The target was a bacterial protein annotated as a bacteriocin-protection protein. Its site combined exposed hydrophobic side chains on a loop and a neighbouring helix with a rim of polar and charged residues.

Target sequence: MTTPTSSGASSTTAAVSGGVVHELPDDLRAAVLGGPRGDGDDGSPSVSRSVLELWEDITPLARNEFICWVEDAKQSATRARRVRRTCEELEEGKRRPCCWPGCKHR

Starting design, a helical minibinder of 93 residues: SLEEMLRFLFGIAKEKVREVAKEEGLPVDERIVNEIAEVALMSFLKDEAYKYFGSEDYKKALRVLAGKSEEELRRMLREYARFEVLKYKRKQQ

The two are predicted to dock like this:
């Protein structure tokens, strides 16, 4: 059992939820936090939900499947693409990855 | 493993959603079955986690549930599936 190592001063684990059994990995966490904010341009009220808001709105089961899908990638390029696709699918209004329940862990 | 248990419970939830939807005369495709079953399962796990641990500790809840018989799990999940199917049916009216 290994606790996640965080960088020192930035380990405020602000509210980015994991899955049912899988913890949120750092790359996916960063992508979810770095997605579009919902506050729009100057003078505009919020136009759309941020990736973080969308991520927190899906179920822990759905988050578990996205995490599982990302972690199933064998190559870093594939993993980076799945991280990006997770955020894009959320923005498209999808609430679960295409591979439910076919996630395979290795 | 906990992931195997999670997949098993989701399978039961989907089975029960299909059964109840048929009993209710509610036509559903697999996309809708998955959506209803997902909500039913997460409501069930949340209730179980709170019942035993006072928090949303899903991993501990899954460990307790792994000790229950398949028959008991099917009965428990059917009730959650029924609640969610009926909620979905009302929204279609």
């Amino acid at each position: 059992m290994t606790t996640p190592t965080s960088s020192g001063a930035s380990s405020t684990t602000a509210a980015v939820s994991g899955g049912v059994v899988h913890e949120l990995p750092d790359d996916l966490r960063a992508a979810v936090l770095g997605g579009p904010r919902g506050d729009g341009d100057d003078g505009s009220p919020s136009v759309s939900r941020s990736v973080l808001e969308l991520w927190e709105d899906i179920t822990p089961l759905a988050r578990n499947e996205f995490i599982c899908w990302v972690e199933d990638a064998k190559q870093s390029a594939t993993r980076a693409r799945r991280v990006r696709r997770t955020c894009e699918e959320l923005e498209e209004g999808k609430r679960r990855p295409c591979c439910w329940p076919g996630c395979k862990h290795r | 493993s906990l992931e195997e248990m999670l997949r098993f419970l989701f399978g039961i939830a989907k089975e029960k959603v299909r059964e109840v939807a048929k009993e209710e005369g509610l036509p559903v495709d697999e996309r809708i079955v998955n959506e209803i079953a997902e909500v039913a399962l997460m409501s069930f796990l949340k209730d179980e986690a709170y019942k035993y641990f006072g928090s949303e500790d899903y991993k501990k809840a899954l460990r307790v549930l792994a000790g229950k018989s398949e028959e008991e799990l099917r009965r428990m999940l059917r009730e959650y599936a029924r609640f969610e199917v009926l909620k979905y049916k009302r929204k279609q009216q």

The starting design covered target V20, V21, P60 and L61, with polar contacts to target H22, T59, R96 and H105. All structures and outcomes were computed, and none was confirmed by experiment. Each round applied one or more mutations to the template, the best design up to that point, which changed only where stated.

In round 1, F10H, M42R and L62V together were likely a setback, and the variant could not be placed reliably. Binder F10 had rested on target L61 and W100, and M42 on target V20, P60 and L61, while L62 was peripheral. Adding polarity over this hydrophobic patch was a plausible cause.

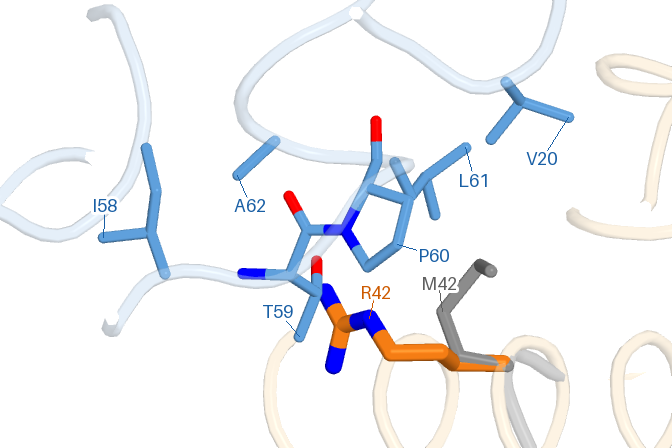
M42R, overlaid on the template pose near target V20, P60 and L61, with the old side chain gray, the new one orange and target residues blue. Throughout, dashed lines are the polar contacts of just the one model drawn; a bond that most other predictions lack is treated as absent in the text.

With L2Y in round 2, the design ended up with weaker predicted binding. The leucine had lain against target V21, and the variant had no dependable pose, suggesting that a bulky phenol ring fitted this small contact poorly.

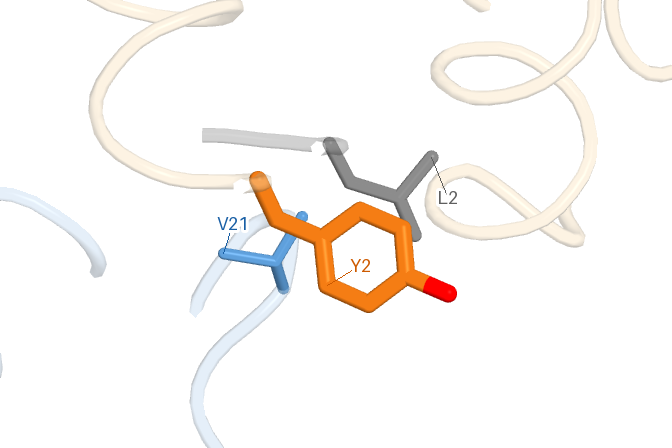
L2Y beside target V21.

Round 3 combined F10S, E38Q and K59S, which were predicted to impair binding and left the placement uncertain. The serines could have forfeited packing on target L61, W100 and V21, and neutral glutamine could not reproduce the salt bridge from binder E38 to target R96.

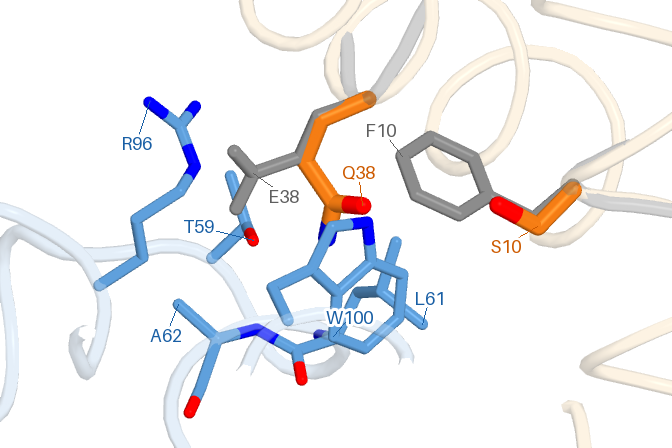
E38Q and F10S on the template pose, near target T59, L61, R96 and W100.

L6Q, in round 4, was likely a step backward. The leucine had spanned target V20 and L61, and no clear binding mode survived its replacement. An amide between these nonpolar residues would presumably shed water without gaining hydrogen bonds.

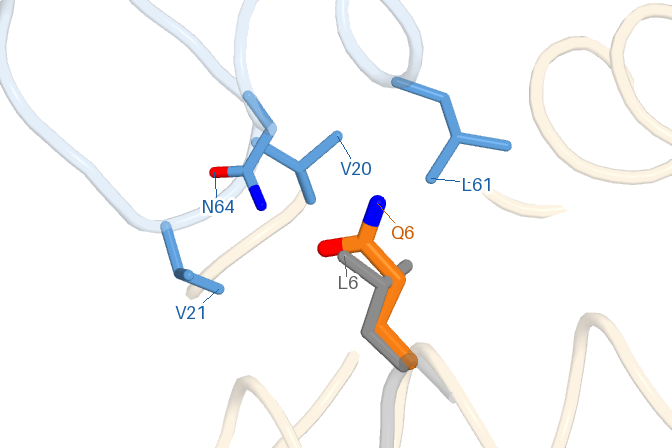
L6Q on the template pose, near target V20 and L61.

After R7L, K59G and L62I in round 5, the binder was predicted to bind worse, with no settled orientation. Binder R7 and L62 had only grazed the target, whereas K59 had leaned on target V21. Glycine would remove that contact and might loosen the binder's third helix, although its effect was not isolated.

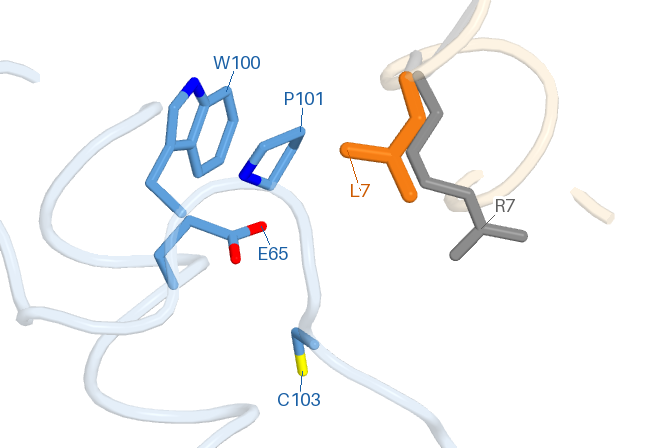
R7L on the template pose, near target E65, W100 and C103.

In round 6, L2V weakened computed binding. The pose was unreliable, and the shorter, branched valine may have struggled to reach target V21. Together with L2Y, this suggested that shape mattered at binder position 2.

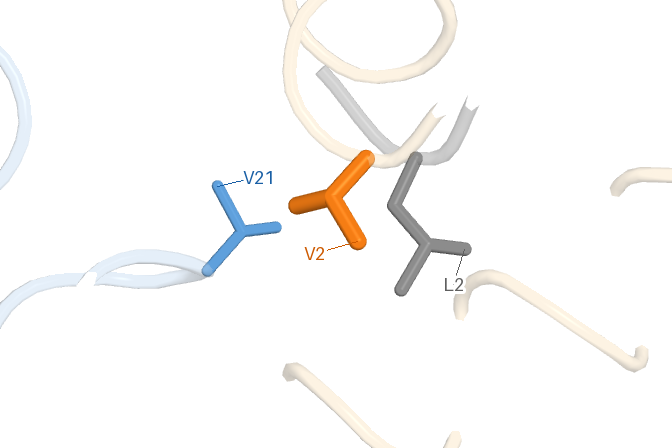
L2V on the template pose, beside target V21.

Round 7 introduced L2F, E3A and L41E, likely a change for the worse. No convincing complex emerged. Alanine could not keep the hydrogen bonds from binder E3 to target H22 and H105, L41E put a charge beside target L61, and L2F added bulk at target V21. Any of these could have contributed.

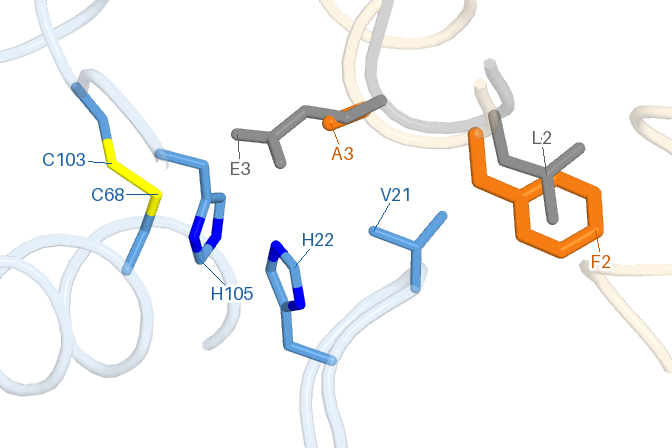
E3A and L2F on the template pose, near target V21, H22 and H105.

As for L2I, L6T and E35Y in round 8, modelled binding ended up weaker and the geometry uncertain. The two leucines had covered target V20, V21 and L61, and their β-branched replacements generally suit helices less well. Removing the salt bridge between binder E35 and target R96 was another possible cost.

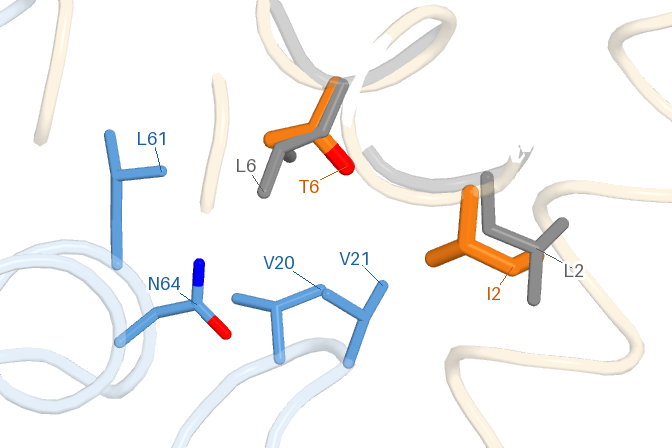
L6T and L2I on the template pose, near target V20, V21 and L61.

In round 9, R7I, M42I and Y58V were predicted to reduce binding, and gave no trustworthy pose. Binder M42 and Y58 had both touched target V20 and P60, which shorter side chains may have left partly uncovered.

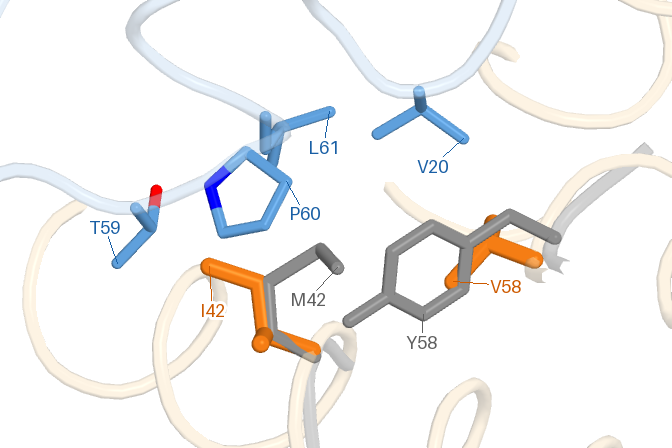
M42I and Y58V on the template pose, near target V20, P60 and L61.

E4K, in round 10, was likely an improvement, and this variant became the template. Neither residue made a persistent contact with the target, so the contacts did not explain the gain. The charge reversal may have acted indirectly.

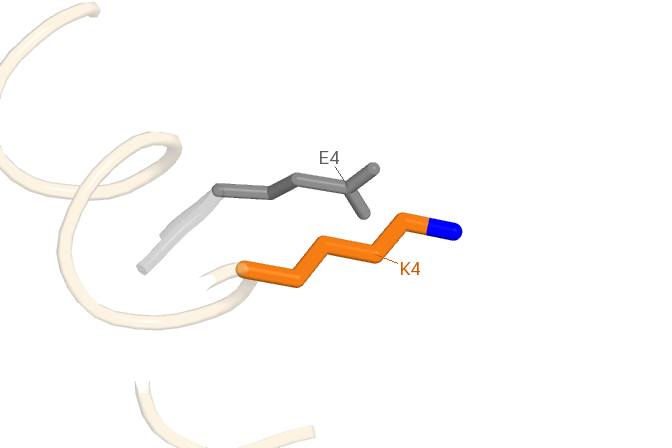
E4K, with no target residue near enough to be drawn.

With K59M in round 11, predicted binding ended up far weaker, and the binder's position was unresolved. The lysine had lain along target V21. Methionine offers a similarly long nonpolar chain, so the loss pointed to a role for the positive charge.

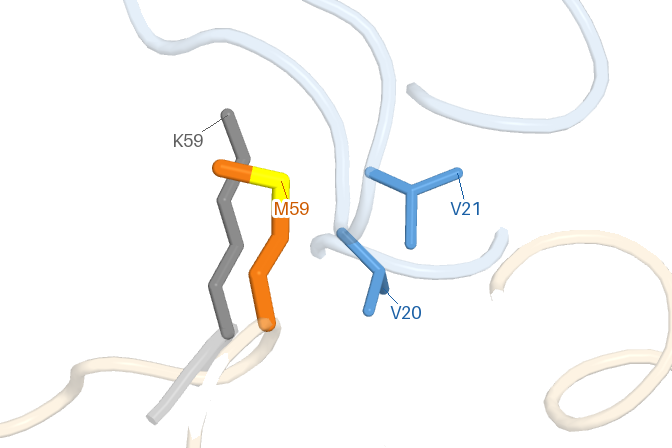
K59M near target V20 and V21.

In round 12, E3R was predicted to impair binding severely. The glutamate had contacted target V21 and hydrogen-bonded to target H22, whereas the variant could not be positioned with confidence. Arginine may have been too long, or unsuitably charged, for this part of the rim.

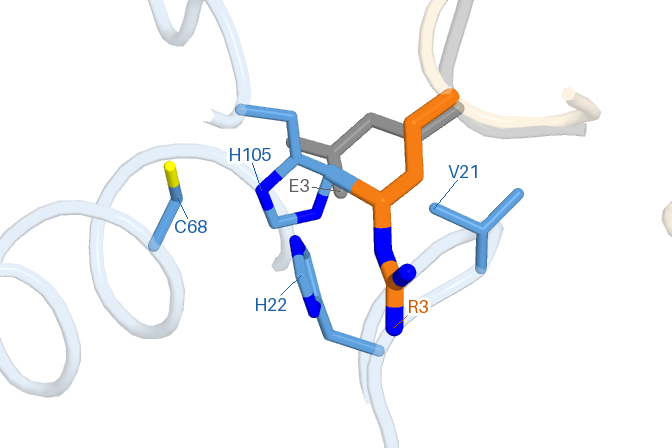
E3R near target V21, H22 and H105.

Y58E, in round 13, was likely a major setback. The tyrosine had covered target V20 and P60, and without it the complex was poorly defined. Aromatic rings pack well against proline, and a carboxylate presumably offered no substitute for that surface.

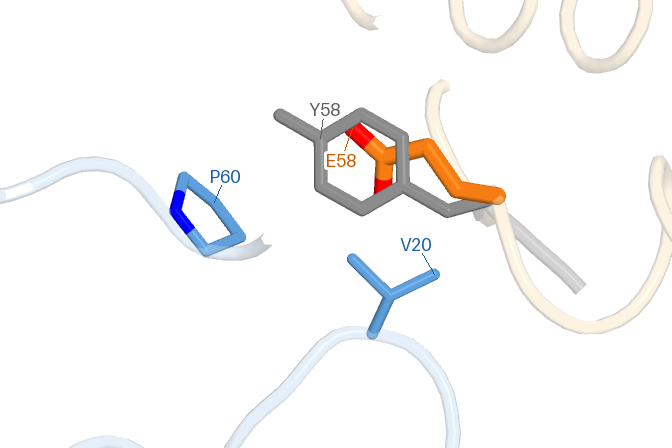
Y58E beside target V20 and P60.

After E38D in round 14, the binder was predicted to bind far better, and the mutation joined E4K in the template. Aspartate kept the hydrogen bond to target T59, the packing on target T59 and L61, and the salt bridge to target R96. It no longer packed against that arginine, but binder F10 and N34 now did. The shorter acid may have let its neighbours close in while preserving the polar interactions.

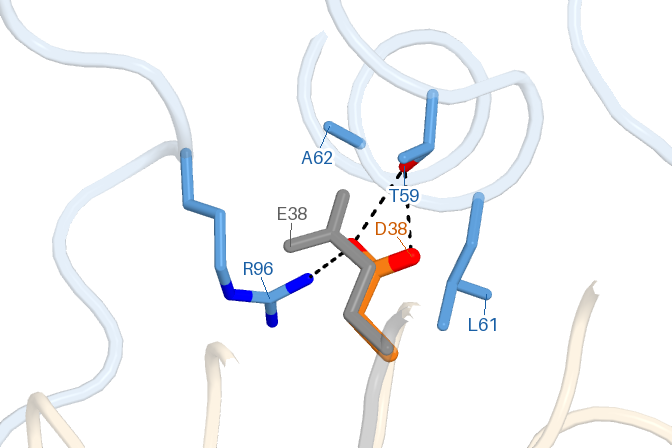
E38D near target T59, L61 and R96.

In round 15, K59F greatly weakened modelled binding, and no reliable arrangement was found. A rigid ring had replaced the flexible lysine at target V21. As with methionine, hydrophobicity alone appeared insufficient here.

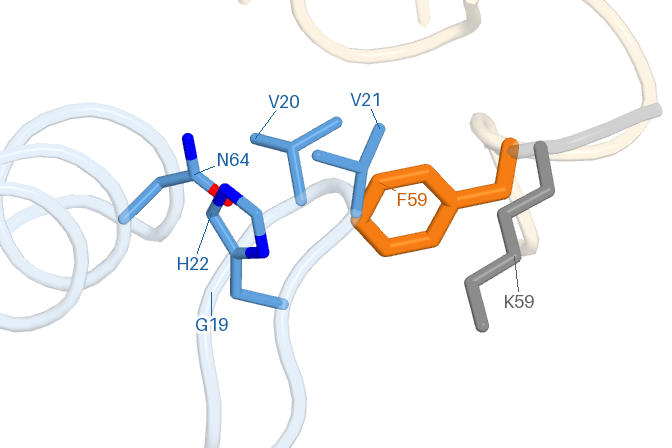
K59F on the template pose, near target V20, V21 and H22.

M42K, in round 16, was likely a large step backward and left the pose in doubt. The methionine had nestled among target V20, P60 and L61, where lysine would bury a charge. This reading also fitted the earlier variant containing M42R.

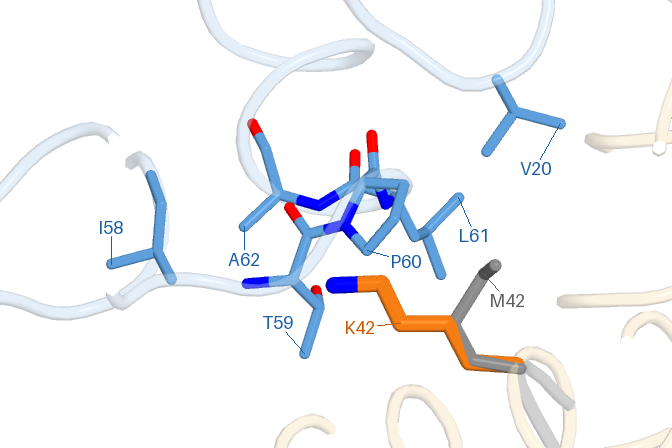
M42K on the template pose, near target V20, P60 and L61.

With E3L, E30W and N34D in round 17, predicted binding ended up stronger, and all three entered the template. Binder L3 still lay against target V21 and H22, although the glutamate's hydrogen bonds to target H22 and N64 were gone. Binder W30 reached target R106, whereas E30 had lacked a steady partner, and D34 stayed against target R96. Binder L6 lost a contact with target V21. Tryptophan and aspartate both suit arginine neighbours, but no single mutation could be credited.

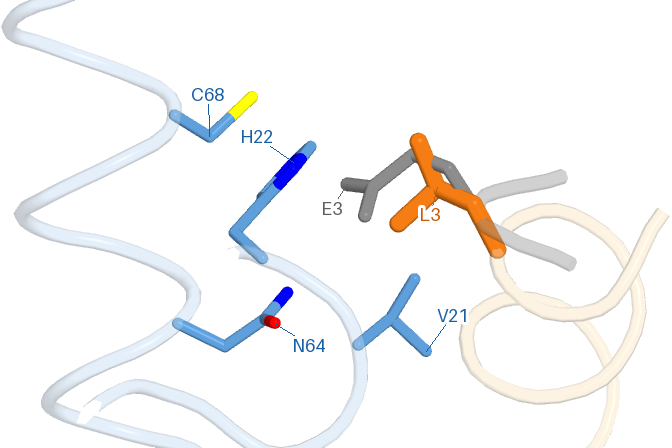
E3L near target V21, H22 and N64.

In round 18, F10L caused a large loss of predicted binding. The phenylalanine had touched both target L61 and R96, while leucine retained only L61. The smaller side chain apparently lacked the reach or flat face to engage the arginine.

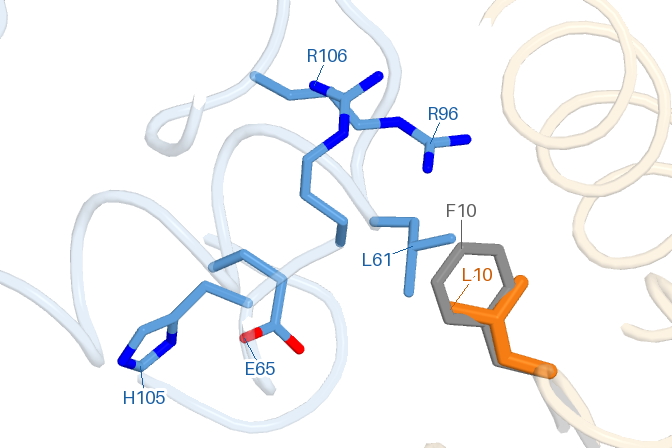
F10L near target L61, R96 and R106.

Round 19 combined F10Y, K14M and E56D, likely a severe setback. Binder Y10 kept target L61 but exchanged target R96 for R106, and binder D38 lost the packing it had by then regained on target R96. Binder K14 had only brushed target R106, while M14 and either acid at position 56 had no stable contact. New salt bridges, from binder R7 to target E65 and binder D34 to target R96, did not compensate. The added hydroxyl may have displaced the ring, though F10Y was not tested alone.

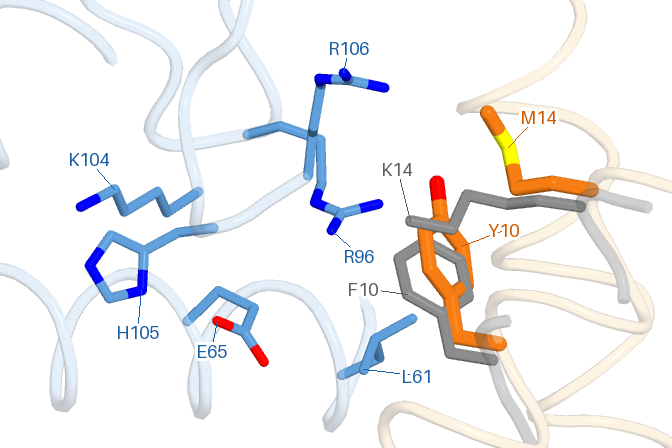
F10Y and K14M near target L61, E65, R96 and R106.

The best design was therefore that of round 17, carrying E3L, E4K, E30W, N34D and E38D. It had a confidently modelled interface and was predicted to bind far better than the starting design.

Final sequence: SLLKMLRFLFGIAKEKVREVAKEEGLPVDWRIVDEIADVALMSFLKDEAYKYFGSEDYKKALRVLAGKSEEELRRMLREYARFEVLKYKRKQQ

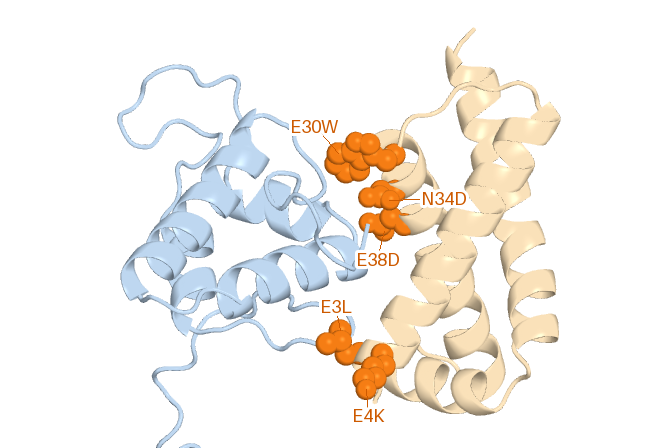
The final complex, with the target pale blue, the binder pale orange and side chains that differ from the start as orange spheres.

Overall, the predictions favored hydrophobic cover for target V20, V21, P60 and L61, supplied by binder leucines at positions 2 and 6, phenylalanine at 10, methionine at 42 and tyrosine at 58. Beside this core they favored a short acid at binder position 38, engaging target T59 and R96, and lysine at 59, which in the final model lay on target V21 and formed a salt bridge with target E23. Binder L3, W30 and D34 were favored as a group, and K4 without an evident contact. The predictions argued against polar or charged residues at binder positions 6, 42 and 58, resizing the side chains at 2 and 10, arginine at 3, and nonpolar replacements for the lysine at 59.